Minibinder design against a Perciformes pyrin domain-containing protein

The binder covered a mostly helical patch of its target, a pyrin domain-containing protein from Perciformes. Exposed phenylalanines and a methionine gave this surface a nonpolar centre, bordered by polar side chains and loops. All structures and outcomes described here were computed, with the interface assessed in predicted models, and none was measured.

Target sequence, possibly a single domain of the protein: MSLKLLEAKWKPALSSILEELTEAEFRMMLFNLFKIPQGVKDGKAREYIPDLIVQYYGTEGSIFEIDKIMKNIPRNDAAVQEPLRPFVEKLKKQRQGKKGLKS

Starting binder, 83 residues: QQDEDEDEDEYEEEEELTYEQRLMEAQDLMENYRDFRAFIREYMEELKNGGGSDEEIELVLRIERNYAKKLLRYVAKLARKRQ

Predicted structure:
Amino acid sequence: MSLKLLEAKWKPALSSILEELTEAEFRMMLFNLFKIPQGVKDGKAREYIPDLIVQYYGTEGSIFEIDKIMKNIPRNDAAVQEPLRPFVEKLKKQRQGKKGLKS
Amino acid sequence: QQDEDEDEDEYEEEEELTYEQRLMEAQDLMENYRDFRAFIREYMEELKNGGGSDEEIELVLRIERNYAKKLLRYVAKLARKRQ
Repeated sequence: MSLKLLEAKWKPALSSILEELTEAEFRMMLFNLFKIPQGVKDGKAREYIPDLIVQYYGTEGSIFEIDKIMKNIPRNDAAVQEPLRPFVEKLKKQRQGKKGLKS
Repeated sequence: QQDEDEDEDEYEEEEELTYEQRLMEAQDLMENYRDFRAFIREYMEELKNGGGSDEEIELVLRIERNYAKKLLRYVAKLARKRQ
């Protein structure tokens, strides 16, 4: 799967994941996004946050970072984990395949 | 398994930041930490007043501790990467 296709599928999934969060959980997520300056986060409407996350972390980086954050909040329930899991598993398989090239 | 080794931020280390920008980023993170602690304190009070269990309170304290650990590690990375 190309990076462009992955990003096109990821952004809507991320938006859906963030919509599942309570206000407190959403704020907790924002605090954990260290690459994004606080002033930038505070100035953006909530609906804009998925684009901002991908902008600062990149597509693959944001998938891994969101996975970590959801486990730490925590949000391990199906409403968050099911939309997230395909992306995380795909990236882990790709990284395992690349490591295996060291034969 | 926590995926800590697999989730390393190697994909995102290509940003070009000057030393001064990294210092400003670290200062922003310390202010963010201050605001995070205030948020956690408020959250703890809501839990206690709303009948939150000891388990919920311990979880919040662990979240604060883990956040501080992650933040300090990130700040150290910023400082070390720019000589």

The binder laid helices 2 and 3 across target F31 and F34, while helix 1 carried a long acidic stretch. Every substitution below was made in the binder, and each variant was built on the running best and compared with it.

Variant 1. E6L+D9Q+E12N left predicted binding about the same. These helix 1 positions had no steady contact with the target before or after. The pose shifted, but removing their negative charges brought no evident benefit, and the starting design remained the running best.

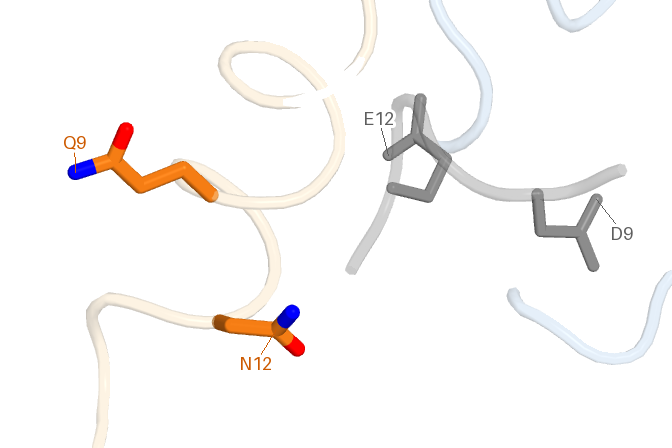
D9Q and E12N, with the old binder laid onto the new pose, old side chains in gray and new ones in orange; target residues, blue in the close-ups, are too distant to appear here. Each close-up shows one of several predicted models, with close polar atoms joined by dashes; some don't hold up in repeat predictions, and the text doesn't count them.

Variant 2. With E10I, predicted binding was essentially unchanged. Neither side chain engaged the target consistently from this helix 1 position. In a shifted pose, binder N32 gained a backbone hydrogen bond with target Q38, while binder I63 lost its packing against target M28. The substitution was not kept.

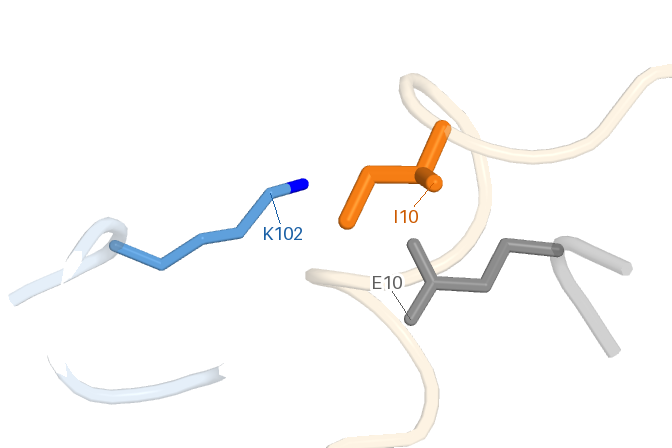
E10I near target K102, with the old binder laid onto the new pose.

Variant 3. D3S+E6D+F36A was predicted to bind much more weakly, and the complex could not be modelled with confidence. Binder D3 and E6 had made no steady contacts, whereas F36 in helix 2 had rested against target F31. Losing that aromatic contact is the likeliest cause, although it was not tested alone.

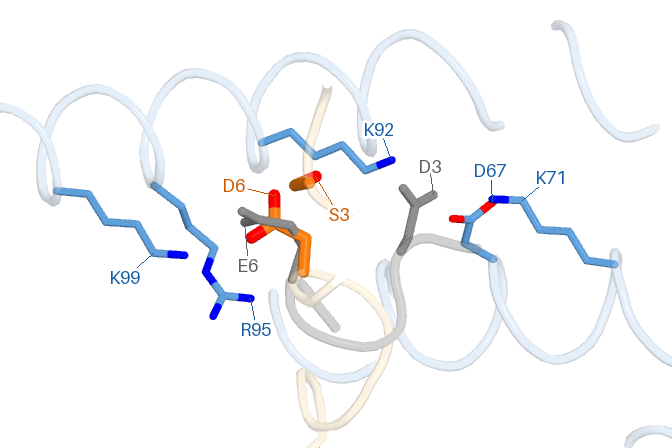
D3S and E6D laid onto the earlier pose, with target D67, K71, K92, R95 and K99.

Variant 4. D7E made no appreciable difference to predicted binding. The pose moved, and the longer acid just grazed target R95, where the aspartate had lacked a steady partner. So marginal a contact apparently added little, and the running best stood.

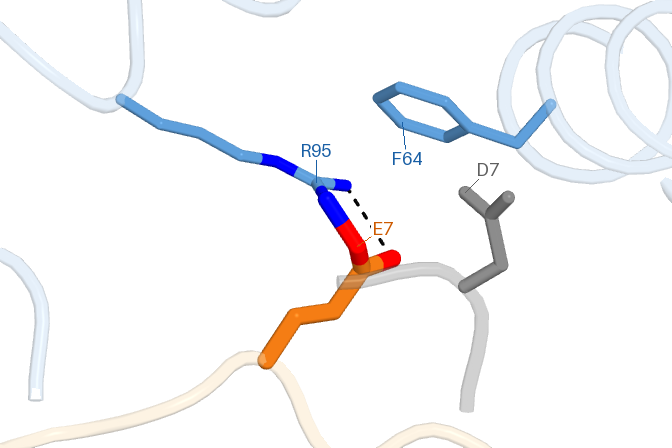
D7E beside target F64 and R95, with the old binder laid onto the new pose.

Variant 5. The combination L29W+N32Y+F39V was predicted to bind far more weakly. No reliable pose emerged after these changes to helix 2. Binder L29 had touched target F34, binder N32 had hydrogen-bonded to the backbone of target F31, and binder F39 had lain across target A24, R27, M28 and F31. Valine would cover less of that surface, and the new bulky rings may have crowded their neighbours, but the effects cannot be separated.

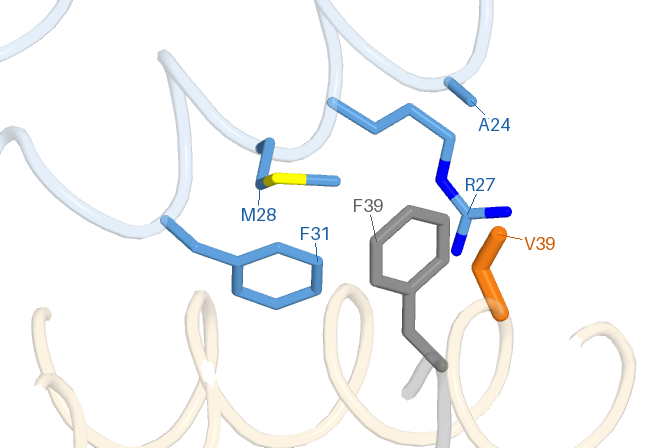
F39V laid onto the earlier pose, facing target A24, R27, M28 and F31.

Variant 6. For E8Y+D28N+L29F, the prediction was much weaker binding, with the binder's placement left uncertain. Binder E8 had only brushed target R95. In helix 2, D28 had sat against target P37 and hydrogen-bonded to the backbone of target Q38, and L29 had met target F34. Asparagine may be a poorer acceptor there than charged aspartate, or a ring at position 29 may not have fitted.

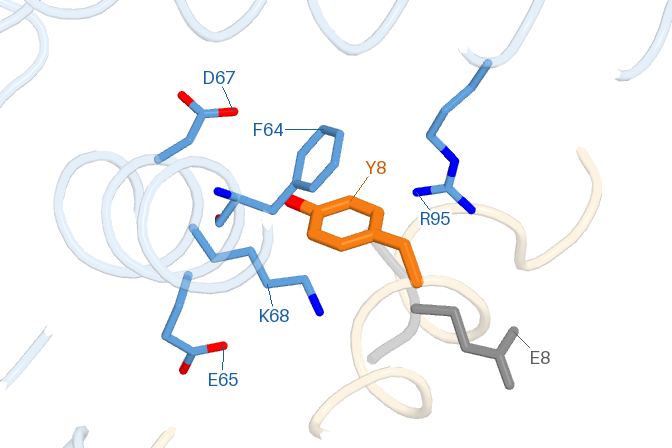
E8Y laid onto the earlier pose, with target F64, E65, D67, K68 and R95.

Variant 7. E6W+F39E+L71V was predicted to bind far more weakly and gave no trustworthy model of the complex. Binder E6 had lacked a steady contact, and L71 in helix 3 had touched target F34. F39E is the main suspect, since it put a charge where a ring had covered target A24, M28 and F31. Even with target R27 nearby, burying a carboxylate there would probably be costly.

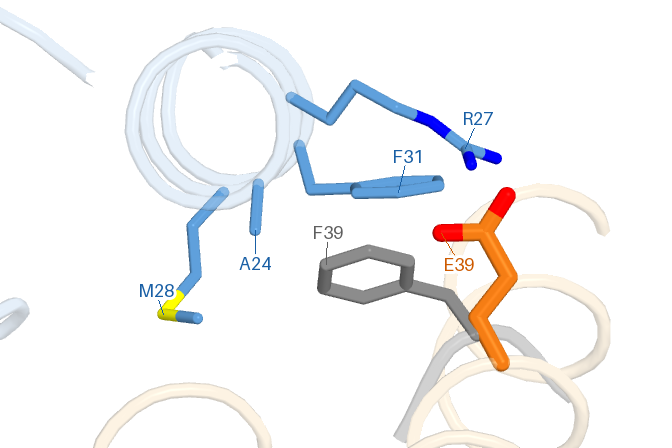
F39E laid onto the earlier pose, opposite target A24, R27, M28 and F31.

Variant 8. L71A was predicted to bind more tightly and became the running best. Alanine still touched target F34, and the pose shifted. Binder D28 gained packing against target Q38, and binder N32 a hydrogen bond to it. Binder K70 moved its hydrogen bond from the side chain of target N32 to the backbone, while binder Y67 lost its packing on that residue and its bond to the backbone of target F31. The smaller side chain plausibly let the helices settle more comfortably around target F34.

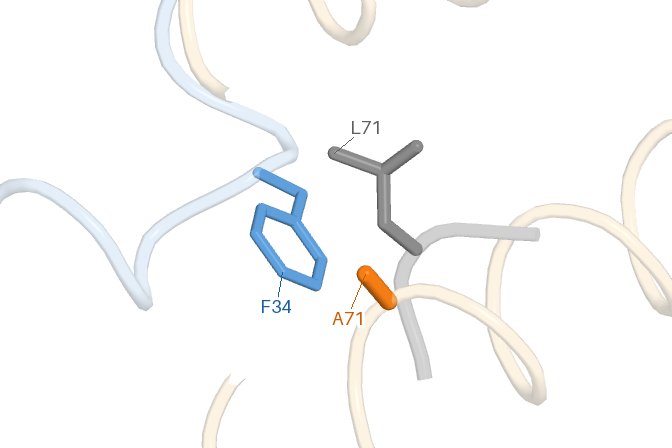
L71A next to target F34.

Variant 9. D3E+E4D+F36L was predicted to bind much more weakly than the new running best, and no dependable pose was found. The first two substitutions exchanged similar acids at positions without steady contacts. That points to binder F36, whose flat ring may suit target F31 better than a branched leucine does. Variant 3 agreed, though neither isolated the position.

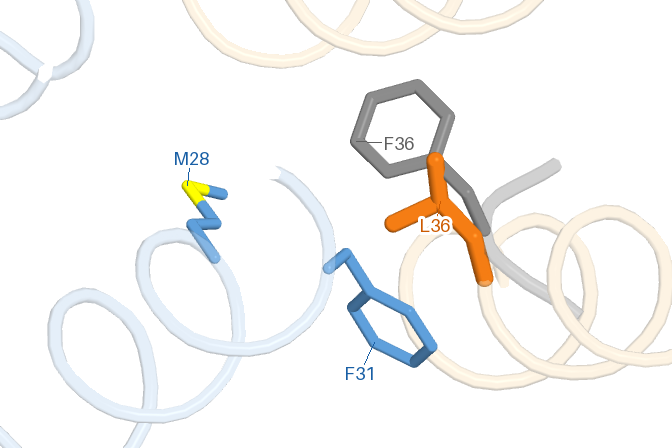
F36L with target M28 and F31.

Variant 10. Much weaker binding was predicted for Y11P+D35S+Y67K, whose docking was unresolved. In the running best, binder Y11 had hydrogen-bonded to the backbone of target Y57 and lain against target G61 and F64. Binder D35 had touched target F31 and bonded to target Q38, and Y67 had spanned target F31 and F34. Proline could disturb helix 1, serine has less reach, and lysine would bring charge to an aromatic patch, so any of them could have contributed.

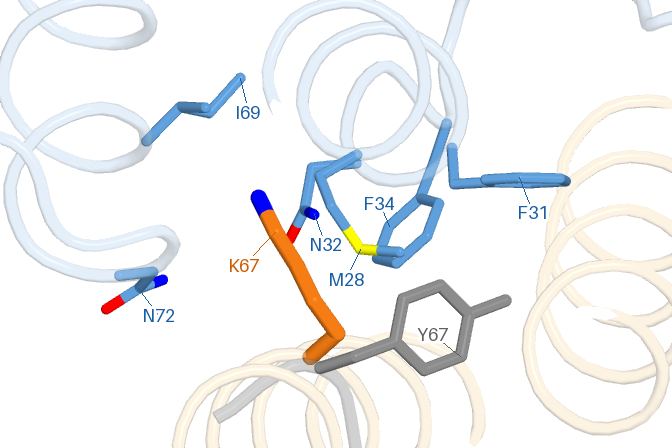
Y67K laid onto the earlier pose, among target M28, F31, N32, F34, I69 and N72.

Variant 11. N66L+K70L+A71F was predicted to bind more weakly. These helix 3 positions all kept their packing, 66 against target N72, and 70 and 71 against target F34. However, leucine could not replace binder K70's salt bridge to target E65 or its hydrogen bond to the backbone of target N32. Binder R73 also came close to the like-charged target K68, and binder D28 lost its packing on target Q38. Both the lost polar contacts and the renewed bulk at position 71 may have mattered.

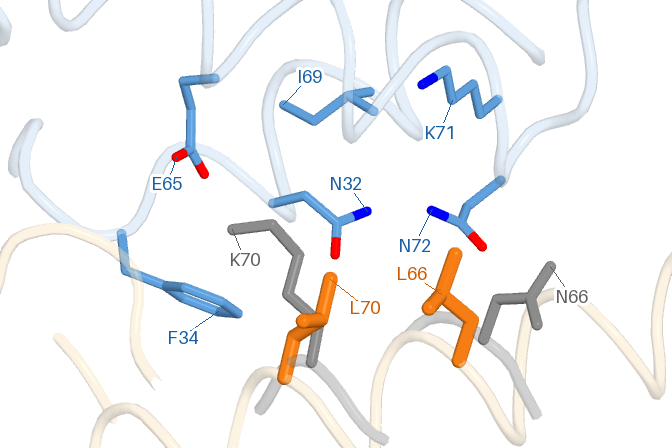
N66L and K70L, with target N32, F34, E65, I69, K71 and N72.

Variant 12. E10T+Y33R+I63F was predicted to bind far more tightly, and all three substitutions were carried forward. Binder T10 and R33 made no steady contacts. In helix 3, I63 had touched target M28 and I73, and phenylalanine extended this to target N32 and N72. As the pose shifted, binder N66 gained a hydrogen bond to target N72, binder K70 regained one to the side chain of target N32, and binder N32 came against target F34. Better filling by the ring is the natural explanation, though this variant alone could not establish it.

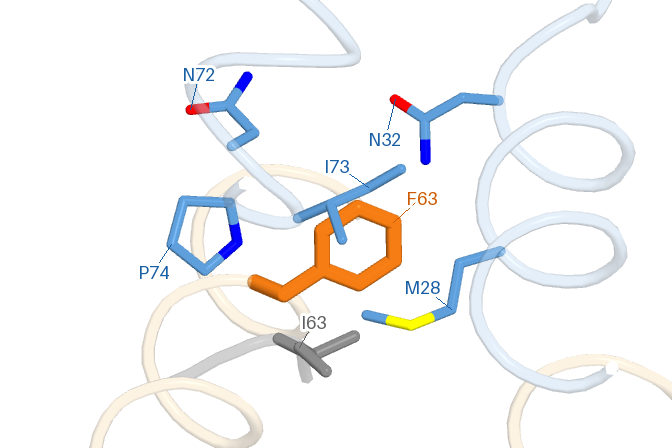
I63F among target M28, N32, N72, I73 and P74.

Variant 13. F39Q+L59M+K70I was predicted to bind far more weakly, leaving no credible pose. Polar glutamine replaced the ring over target A24, R27, M28 and F31, and isoleucine could not make lysine's bonds to target N32 and E65. Binder L59 had rested on target P74, and methionine was probably the mildest of the changes. As with valine and glutamate, the replacement at position 39 was not tested alone.

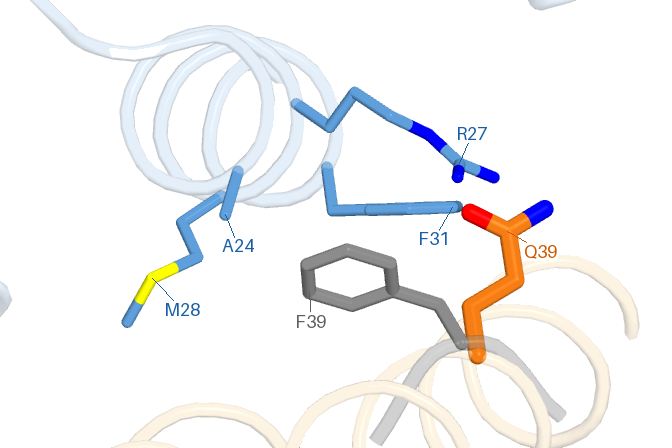
F39Q laid onto the earlier pose, with target A24, R27, M28 and F31.

Variant 14. Predicted binding held roughly level with E31Q+Y74F+V75M, which was not adopted. Binder positions 31 and 75 had no steady partners in either form. At position 74, phenylalanine kept tyrosine's contact with target F34 but not with target K35, and binder N66 lost its packing on target N72. The tyrosine hydroxyl therefore seemed dispensable.

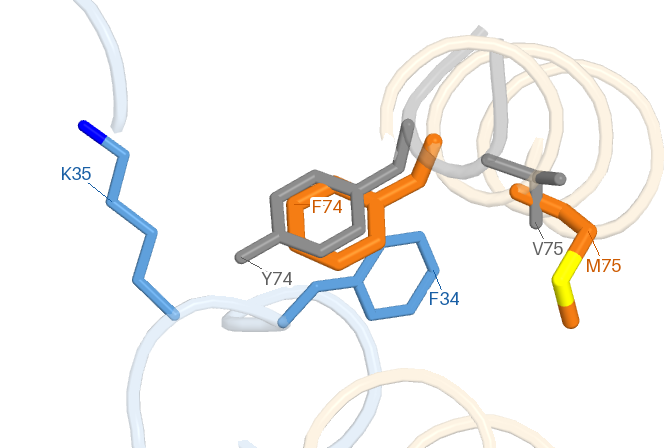
Y74F and V75M near target F34 and K35.

Variant 15. Y74P on its own was predicted to bind much more weakly, and the binder could no longer be placed reliably. The ring that had lain against target F34 and K35 was gone. Proline also lacks the backbone NH needed for helical hydrogen bonding, so the loss may reflect a distorted helix 3 as well as missing packing.

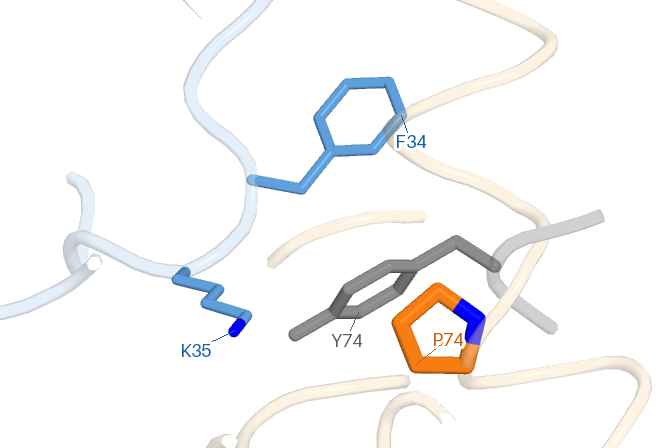
Y74P laid onto the earlier pose, beside target F34 and K35.

Variant 16. The single substitution F63L was predicted to bind far more weakly. Like the original isoleucine, leucine reached target M28 and I73 but not target N32 or N72. The pose shifted, binder L59 left target P74, binder D28 lost packing on target Q38, and binder N66's hydrogen bond moved to the backbone of target N72. New contacts from binder D35 to target Q38 and binder F36 to target M28 evidently did not compensate. This supports F63 as the main source of the gain in variant 12.

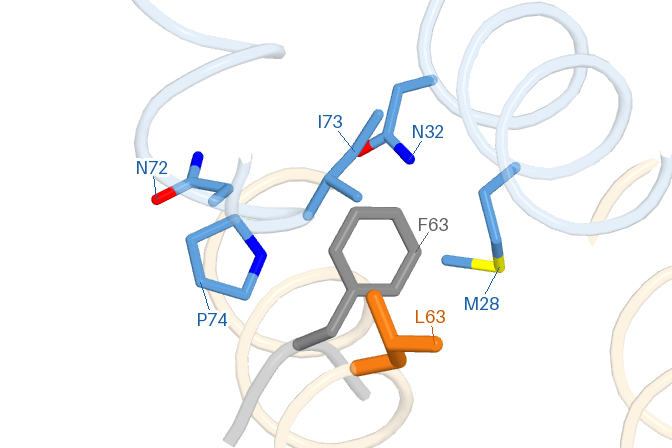
F63L with target M28, N32, N72, I73 and P74.

The best design overall was variant 12, which carried E10T+Y33R+I63F+L71A relative to the start. It was predicted to bind far more tightly than the starting design, with a confidently modelled interface.

Final sequence: QQDEDEDEDTYEEEEELTYEQRLMEAQDLMENRRDFRAFIREYMEELKNGGGSDEEIELVLRFERNYAKKALRYVAKLARKRQ

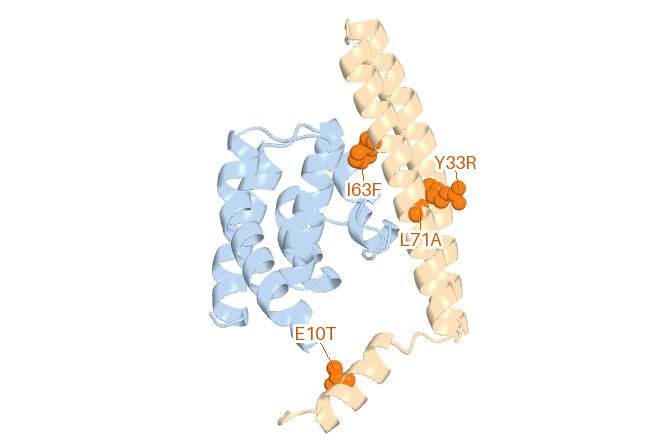
The whole final complex, with the target in pale blue, the binder in pale orange and side chains that differ from the start as orange spheres.

Against this target, the predictions favored aromatic side chains on binder helices 2 and 3. The clearest case was phenylalanine at 63, reaching target M28, N32, N72 and I73. Around target F34, they favored small alanine at binder position 71 and a ring, tyrosine or phenylalanine, at 74. Evidence from combined substitutions also supported keeping binder F36, F39 and Y67 around target F31, and L29 beside target F34.

At the rim, the favored design kept polar partners: binder D28 and N32 for target Q38, binder N66 for target N72, and binder K70 for target N32 and E65. The predictions argued against shrinking the central rings or making them polar, replacing K70 with a nonpolar residue, and putting proline in a contacting helix. Substitutions confined to the acidic stretch of helix 1 offered no predicted gain.